Student: The target is HpaR, the homoprotocatechuate degradation operon regulator from Gammaproteobacteria: MPKENEILSLLLVKARESAVSCVRPILAKHEITEQQWRVIRVLSDSEDINAQRLATDSCILSPSLSRILTRLSGDGIIIRKADKTDQRAQTIRLSAKGRRLHKKLLPLVEKEYQTLTKNVGKDTVNRLLPLLQKYSEYHPARPDA

The starting design is an antibody Fv: VH: QVQLVQSGAELKKPGSSVKVSCKASGYTFTVGYMNWVKQAPGQGLEWIGRIFPFDGDTHYNQDFKDKATLTVDKSTNTAYMELSSLRSEDTAVYYCARQRHGTLFDWGQGTLVTVSS VL: DIQMTQSPSTLSASVGDRVTITCKASENINNYLSWYQQKPGKAPKLLIYGASALRTGVPSRFSGSGSGTDFTLTISSLQPDDFATYYCGQRYYNTITFGQGTKVEVK

Backbone model:
Amino acid sequence: MPKENEILSLLLVKARESAVSCVRPILAKHEITEQQWRVIRVLSDSEDINAQRLATDSCILSPSLSRILTRLSGDGIIIRKADKTDQRAQTIRLSAKGRRLHKKLLPLVEKEYQTLTKNVGKDTVNRLLPLLQKYSEYHPARPDA
Amino acid sequence: QVQLVQSGAELKKPGSSVKVSCKASGYTFTVGYMNWVKQAPGQGLEWIGRIFPFDGDTHYNQDFKDKATLTVDKSTNTAYMELSSLRSEDTAVYYCARQRHGTLFDWGQGTLVTVSS
Amino acid sequence: DIQMTQSPSTLSASVGDRVTITCKASENINNYLSWYQQKPGKAPKLLIYGASALRTGVPSRFSGSGSGTDFTLTISSLQPDDFATYYCGQRYYNTITFGQGTKVEVK
Repeated sequence: MPKENEILSLLLVKARESAVSCVRPILAKHEITEQQWRVIRVLSDSEDINAQRLATDSCILSPSLSRILTRLSGDGIIIRKADKTDQRAQTIRLSAKGRRLHKKLLPLVEKEYQTLTKNVGKDTVNRLLPLLQKYSEYHPARPDA
Repeated sequence: QVQLVQSGAELKKPGSSVKVSCKASGYTFTVGYMNWVKQAPGQGLEWIGRIFPFDGDTHYNQDFKDKATLTVDKSTNTAYMELSSLRSEDTAVYYCARQRHGTLFDWGQGTLVTVSS
Repeated sequence: DIQMTQSPSTLSASVGDRVTITCKASENINNYLSWYQQKPGKAPKLLIYGASALRTGVPSRFSGSGSGTDFTLTISSLQPDDFATYYCGQRYYNTITFGQGTKVEVK
């Protein structure tokens, strides 16, 4: 089990790289990194969210997320604002420029992933997706249970 | 958008069984755990278990492993919970709840099961 | 099992009050804690997941903090819609346990 988990962890990194590499050129053409794209994707589904939710949903650690948000804000892609009911709280949303960028890039990114699915095999991807979802929700049994 | 619609209230006698349904829509049923939660009258929440619809794999609260059986029908996007050997302490509202980010994000409206002689 | 203890069990408050509810875990659960709101006759509603992540559509007057064993739900300025029962729930291992609930009622 420990050996298999170490092998699986490395395979997940390699599999992620295989998937991300297919969209990286399109994102780079628009000066967007894959991490920035994950932030934009999460924000596209919401009006205003706090930074803790954004870190969780994008799978980006808080120090890295802080740097990404500073860059995206400087590029006019996101808006940070004080919470209307608590002036000390900060919320984040896409700007109008950010929403236009998302609308432009989304179909291009989806087309690249459709090509990847064809090359890997639709049956392989259809089996892999639910297993990865299950794996990402995994929690170990309590040791003394 | 995500909707979990549960079957209607049930009135049962002690010793019988009941099967509660939970029909899901607005998301891909096969890739999210479906959970079940009990709330006895005037009481708090108690987790029963969960099922992964893709492969039918289940995890039960130890207190319910001999009481509840979780199943799914992938063709109808419906989850089921069967309670056996009903007793008066099984009287409760039962909820289905969709798991996302390890948390119970979306809840059904609840199904009242009443066990009385 | 990981025991979740909420306090207080009942809280009387007025509109505009700052309300604080605490939840203590019997062992370290990192940030694997959620907060739920429930009104009579209704299903619970998720407010906060991952200890501090606010769900879409939940008013920003709700906030969560804490990690490890001690967690807090704060309502910065109580509104009429906020009178309800609140539950914490943990999912650190492969099971879920809930606190006993905190009823927030009109003073």

How does it sit?

Tutor: All structures and binding outcomes here are computed rather than measured. Numbering runs sequentially along each chain; H: and L: mark the binder's heavy and light chains, and unprefixed residues are the target's.

The heavy chain covers the helix carrying Pro130, Lys134 and Glu137. CDR-L3 follows the loop from His139 to Pro143, while CDR-L2 and nearby framework meet a second helix around Arg53.

Student: Is H:F52W with L:E27T an upgrade or a downgrade?

Tutor: A large predicted downgrade. H:Phe52 rests against Pro130 and Lys134, and L:Glu27 forms a salt bridge with Arg142. Tryptophan adds bulk and threonine removes the charge, but the variant has no reliable pose to show which matters.

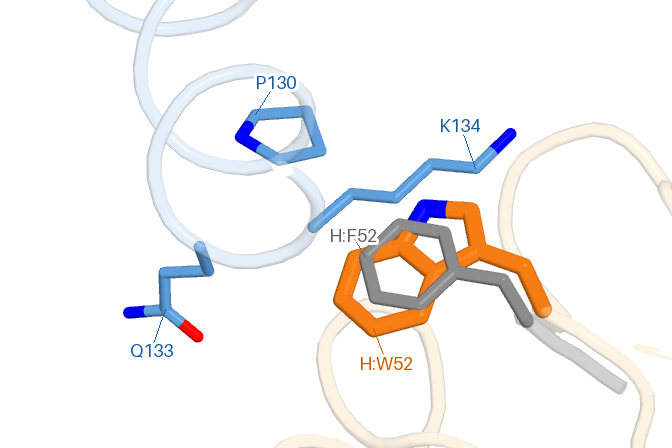
H:F52W beside Pro130, Gln133 and Lys134, with the old side chain gray, the new one orange and target residues blue. Throughout, dashed lines are the polar contacts of just the one model drawn; the text goes by what most predictions agree on, which may be fewer bonds.

Student: Does binding get better or worse with H:D55S and L:T56K?

Tutor: Much worse, most likely, and the pose is uncertain. Serine cannot keep H:Asp55's salt bridge to Lys134, and lysine puts a positive charge where L:Thr56 hydrogen-bonds to the positive Arg53. Either could hurt.

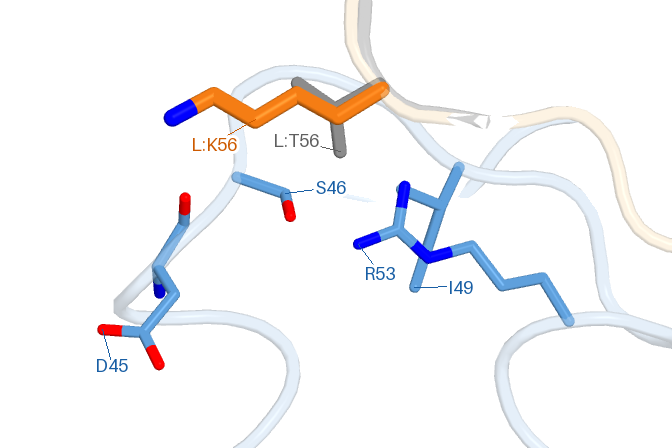
L:T56K laid onto the earlier pose, with Asp45, Ser46, Ile49 and Arg53.

Student: Does H:F52H make the binder stick better?

Tutor: No, predicted binding stays roughly where it was. Histidine keeps the contacts with Pro130 and Lys134 and adds a hydrogen bond to Gln133, while H:Tyr33 loses touch with Glu137. A smaller, polar ring seems tolerable, but we keep phenylalanine.

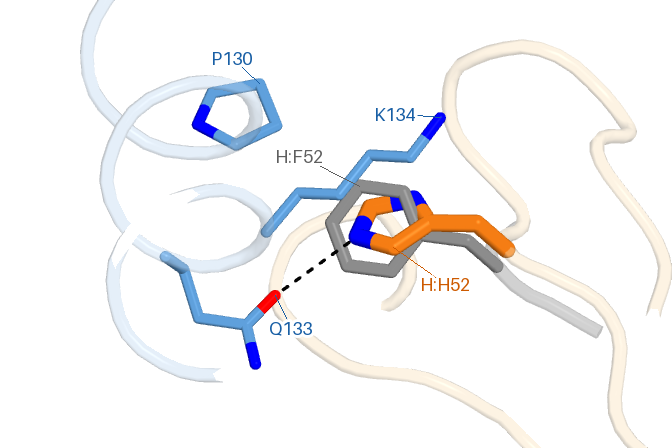
H:F52H with Pro130, Gln133 and Lys134.

Student: Does H:F54H with L:Y49F favour binding or disfavour it?

Tutor: The prediction disfavours it. H:Phe54 covers the nonpolar Pro130 and Leu131, which may suit histidine less. L:Tyr49 hydrogen-bonds to Arg53 and Asp57, and phenylalanine lacks its hydroxyl. No dependable pose emerges, so the cause stays open.

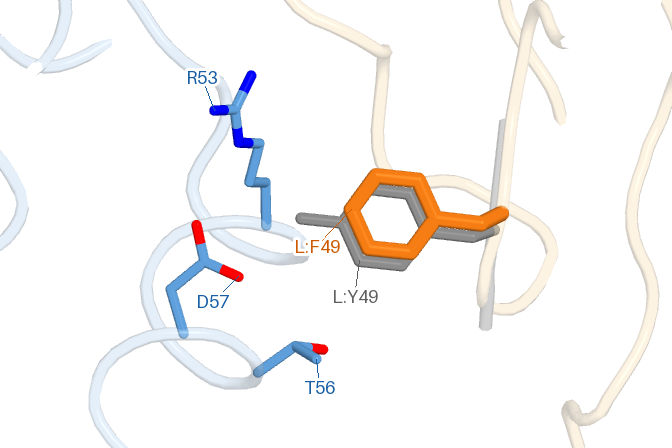
L:Y49F with Arg53, Thr56 and Asp57.

Student: Is H:D55S alone an upgrade or a downgrade?

Tutor: A steep predicted downgrade, again without a trustworthy pose. H:Asp55 and H:Asp57 both pair with Lys134, and apparently one carboxylate is not enough. This substitution could by itself explain the earlier loss alongside L:T56K.

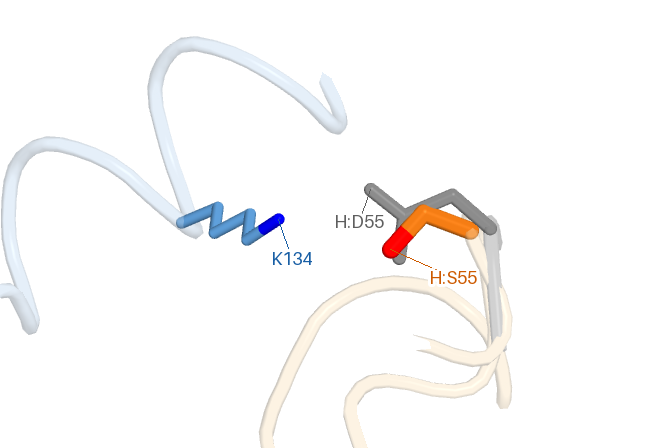
H:D55S laid onto the earlier pose, with Lys134.

Student: Better or worse with L:A53V and L:Y93Q?

Tutor: Far worse, the prediction says. L:Ala53 sits against Arg53, and L:Tyr93 lies along Pro140 through Pro143. Valine might crowd the first site, and glutamine lacks a broad ring for the second, but the variant cannot be placed with confidence.

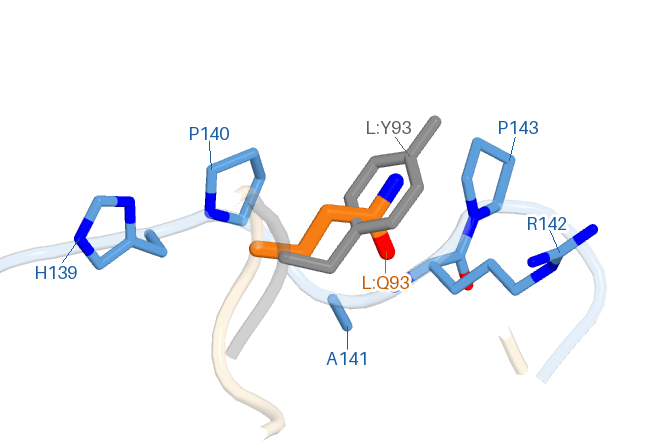
L:Y93Q laid onto the earlier pose, with the loop from His139 to Pro143.

Student: Does H:R100Y improve binding?

Tutor: No, predicted binding gets worse. Both arginine and tyrosine only graze Glu137. H:Gln99 gains contact with that glutamate, but H:His101 loses its backbone hydrogen bond to it, so the cost may be indirect, through CDR-H3.

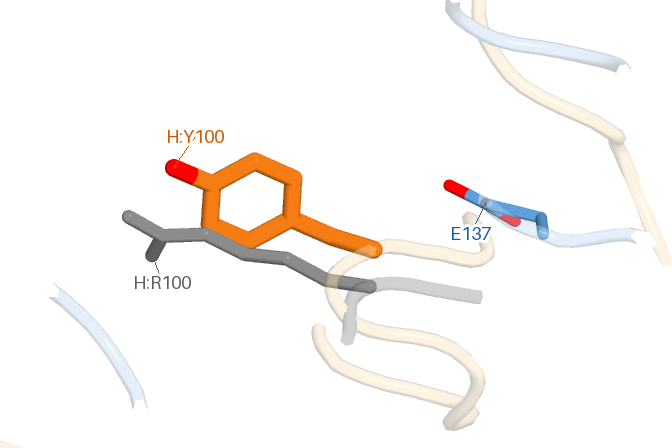
H:R100Y with Glu137.

Student: Does H:F52Y with H:G102H favour binding?

Tutor: It does in the prediction, and this becomes the working design. H:Tyr52 keeps the ring contacts and adds hydrogen bonds to the backbone of Pro130 and Lys134. H:His102 retains glycine's backbone bond to Glu137, while its side chain nestles against Glu137 and His139 and hydrogen-bonds to the latter.

The pose also shifts: H:Arg100 pairs with Asp45, L:Asn31 bonds to Arg53, and H:His101 leaves Asp57. Both substitutions plausibly help, but neither is isolated.

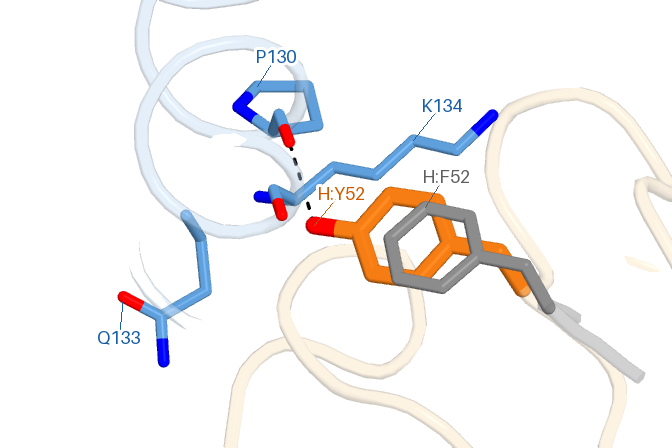
H:F52Y with Pro130, Gln133 and Lys134.

Student: Is H:R100L with L:N94S an upgrade or a downgrade?

Tutor: A large downgrade, as computed. Leucine gives up the Asp45 salt bridge and only brushes Gln133 and Glu137. Serine keeps L:Asn94's backbone bond to Pro140 but loses its snug fit along His139, Pro140 and Ala141. Either loss could be responsible.

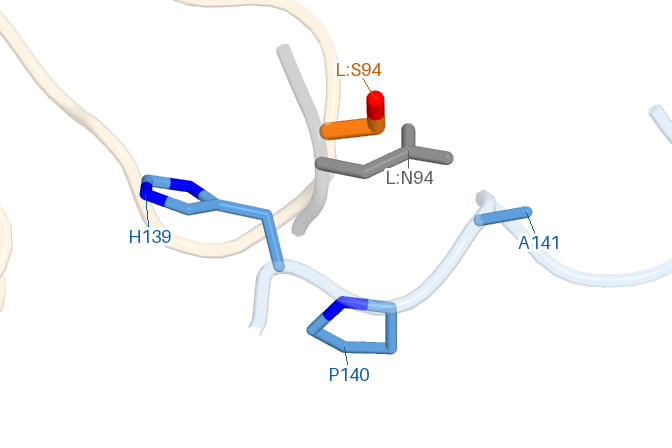
L:N94S with His139, Pro140 and Ala141, the old binder laid onto the new pose.

Student: Does binding get better or worse with L:E27Q and L:A53I?

Tutor: Much worse, most likely. Neutral glutamine loses the Arg142 salt bridge and scarcely reaches Pro143. Isoleucine meets Gln52 and Arg53, whereas alanine touches Ile49 in the working design. The pose moves, and H:Arg100 loses Asp45. Lost charge, added bulk or both may be the cause.

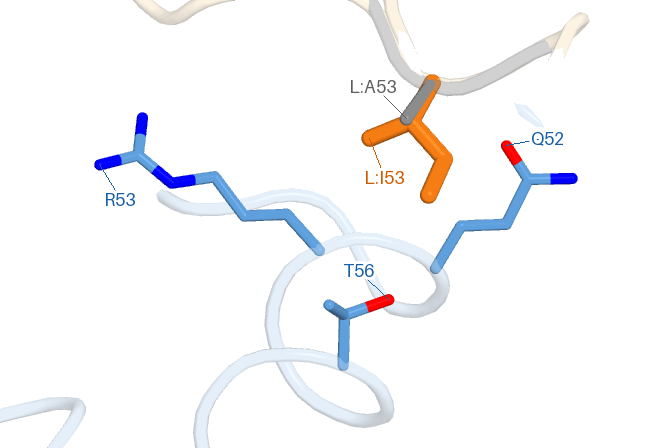
L:A53I with Gln52, Arg53 and Thr56, the old binder laid onto the new pose.

Student: Do L:S52A and L:T56Q make it stick better?

Tutor: Yes, predicted binding improves, and both enter the working design. Alanine trades serine's hydrogen bond to Asn50 for contact with Gln52. Glutamine gives up threonine's bonds to the backbone of Ser44, Asp45 and Ser46, instead lying against Arg53 and hydrogen-bonding to it. A long, neutral, polar side chain plausibly suits that arginine, though the credit belongs to the pair.

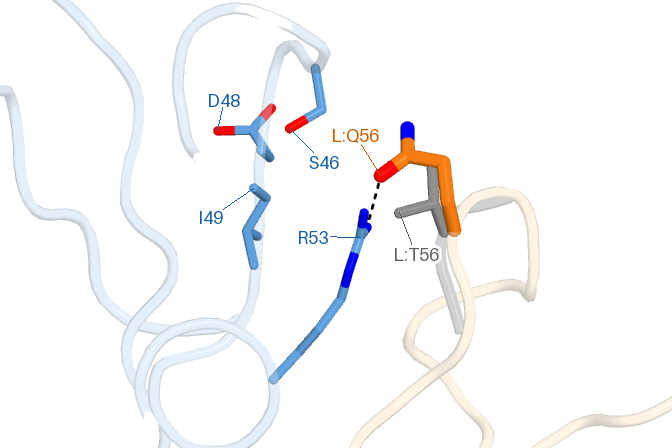
L:T56Q with Ser46, Asp48, Ile49 and Arg53, the old binder laid onto the new pose.

Student: Does H:H102N favour binding or disfavour it?

Tutor: Neither, the prediction suggests, so histidine stays. Asparagine still touches Glu137 and His139 and hydrogen-bonds to His139, although the backbone bond to Glu137 goes. Polar contact may matter more here than a ring.

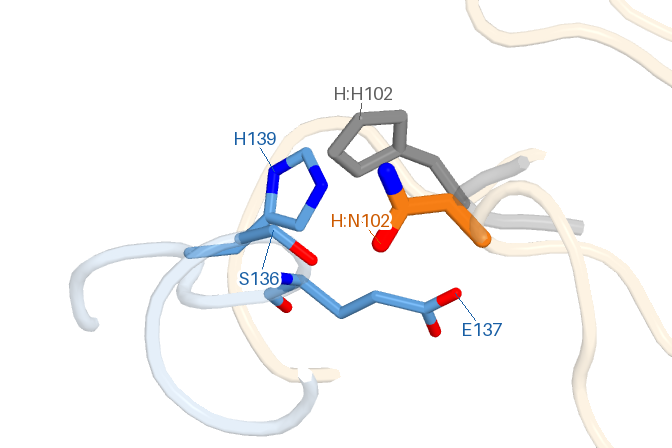
H:H102N with Ser136, Glu137 and His139.

Student: Is H:V31H with L:A53S an upgrade or a downgrade?

Tutor: Neither; a predicted sideways move, which we leave behind. Histidine keeps valine's contact with Pro130 but loses Gln133. Serine only skims Asn50 and Arg53, where alanine rests against Arg53. These contacts seem to have some slack.

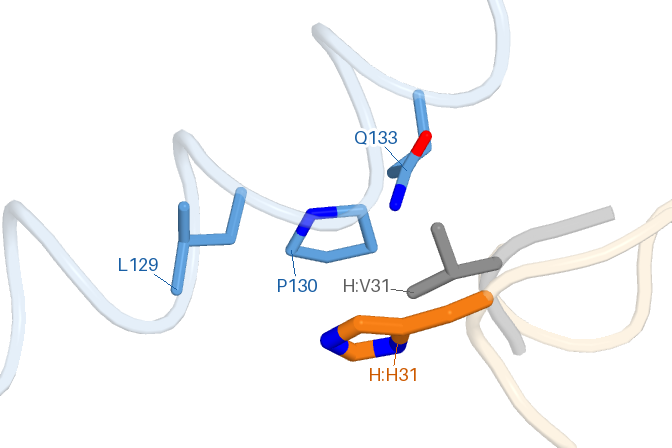
H:V31H with Leu129, Pro130 and Gln133.

Student: Better or worse with H:Y52D?

Tutor: Far worse, most likely, with no reliable pose. Aspartate removes the ring covering Pro130 and Lys134 and is probably too short to reproduce tyrosine's hydrogen bonds. It also adds charge near two other binder aspartates. A nearby lysine is evidently not reason enough for another acid.

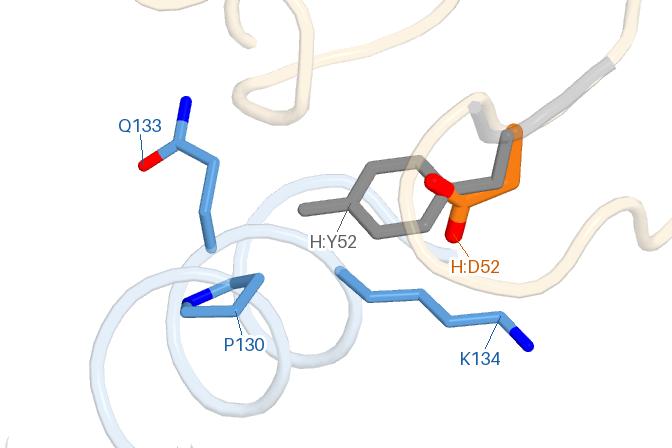
H:Y52D laid onto the earlier pose, with Pro130, Gln133 and Lys134.

Student: Does L:R55H make the binder stick better?

Tutor: Yes, predicted binding improves, and it joins the working design. L:Arg55 has no consistent target contact, and histidine only grazes Arg53, but neighbouring L:Leu54 gains a backbone hydrogen bond to Asn50. Less positive charge near Arg53 may let the loop settle; direct contacts explain little.

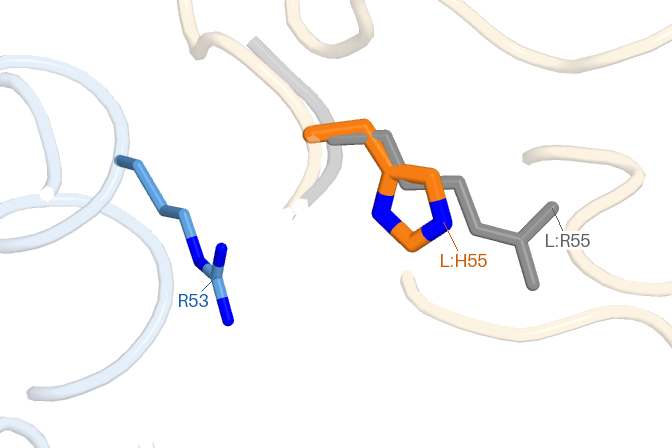
L:R55H with Arg53.

Student: Does H:D57Y with L:A52V favour binding or disfavour it?

Tutor: The prediction strongly disfavours it. Tyrosine still touches Lys134 but cannot form the salt bridge. Valine keeps alanine's contacts with Asn50 and Gln52, while CDR-H3 loses a bond to Glu137's backbone and contact with Asp57. The missing charge is the likelier cause, given H:D55S, but it is not isolated.

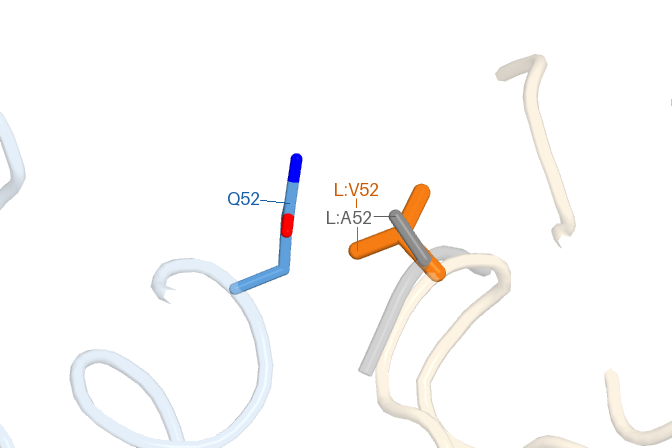
L:A52V with Gln52.

Student: On this working design, is H:R100Y an upgrade or a downgrade?

Tutor: Neither, as predicted, so arginine stays. Here it only brushes Glu137, with no Asp45 salt bridge. Tyrosine is similarly peripheral, near Gln133 and Glu137, and H:Gln99 loses its bond to Glu137's backbone. The same substitution hurt the starting design, so its effect seems to depend on the surroundings.

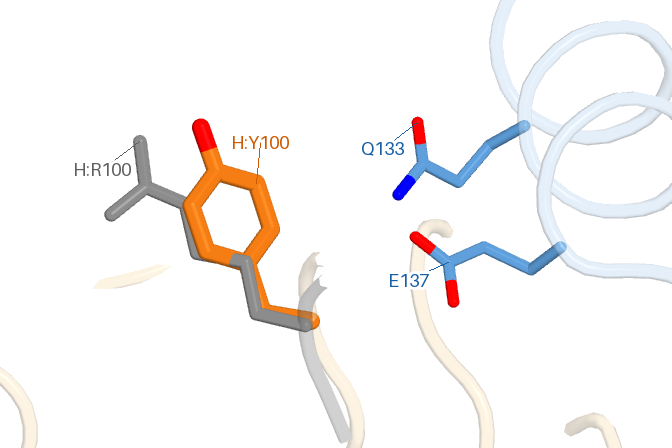
H:R100Y with Gln133 and Glu137.

Student: Which design is best overall?

Tutor: The one carrying H:F52Y, H:G102H, L:S52A, L:R55H and L:T56Q. Its interface is confidently modelled, and its predicted binding is far better than the start's.

Its sequence is: VH: QVQLVQSGAELKKPGSSVKVSCKASGYTFTVGYMNWVKQAPGQGLEWIGRIYPFDGDTHYNQDFKDKATLTVDKSTNTAYMELSSLRSEDTAVYYCARQRHHTLFDWGQGTLVTVSS VL: DIQMTQSPSTLSASVGDRVTITCKASENINNYLSWYQQKPGKAPKLLIYGAAALHQGVPSRFSGSGSGTDFTLTISSLQPDDFATYYCGQRYYNTITFGQGTKVEVK

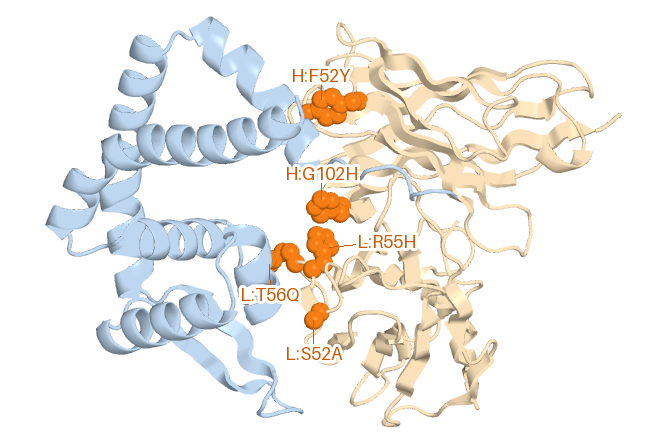
The whole final complex, with the target pale blue, the binder pale orange and side chains that differ from the start as orange spheres.

Student: What does this target want from a binder?

Tutor: Around Pro130 and Lys134, the predictions favour aspartates at H:55 and probably H:57, with a moderately sized ring at H:52, tyrosine in the best design. At Glu137 and His139, they favour hydrogen bonds from CDR-H3, with histidine or asparagine at H:102. Near Arg53, they favour histidine over arginine at L:55, and alanine at L:52 together with glutamine at L:56.

They also support keeping H:Phe54, L:Glu27, L:Tyr49, L:Tyr93 and L:Asn94, and keeping L:53 small, though that evidence comes only from paired substitutions. Avoid removing the acids around Lys134 or replacing the H:52 ring with aspartate, and be wary of extra positive charge beside Arg53.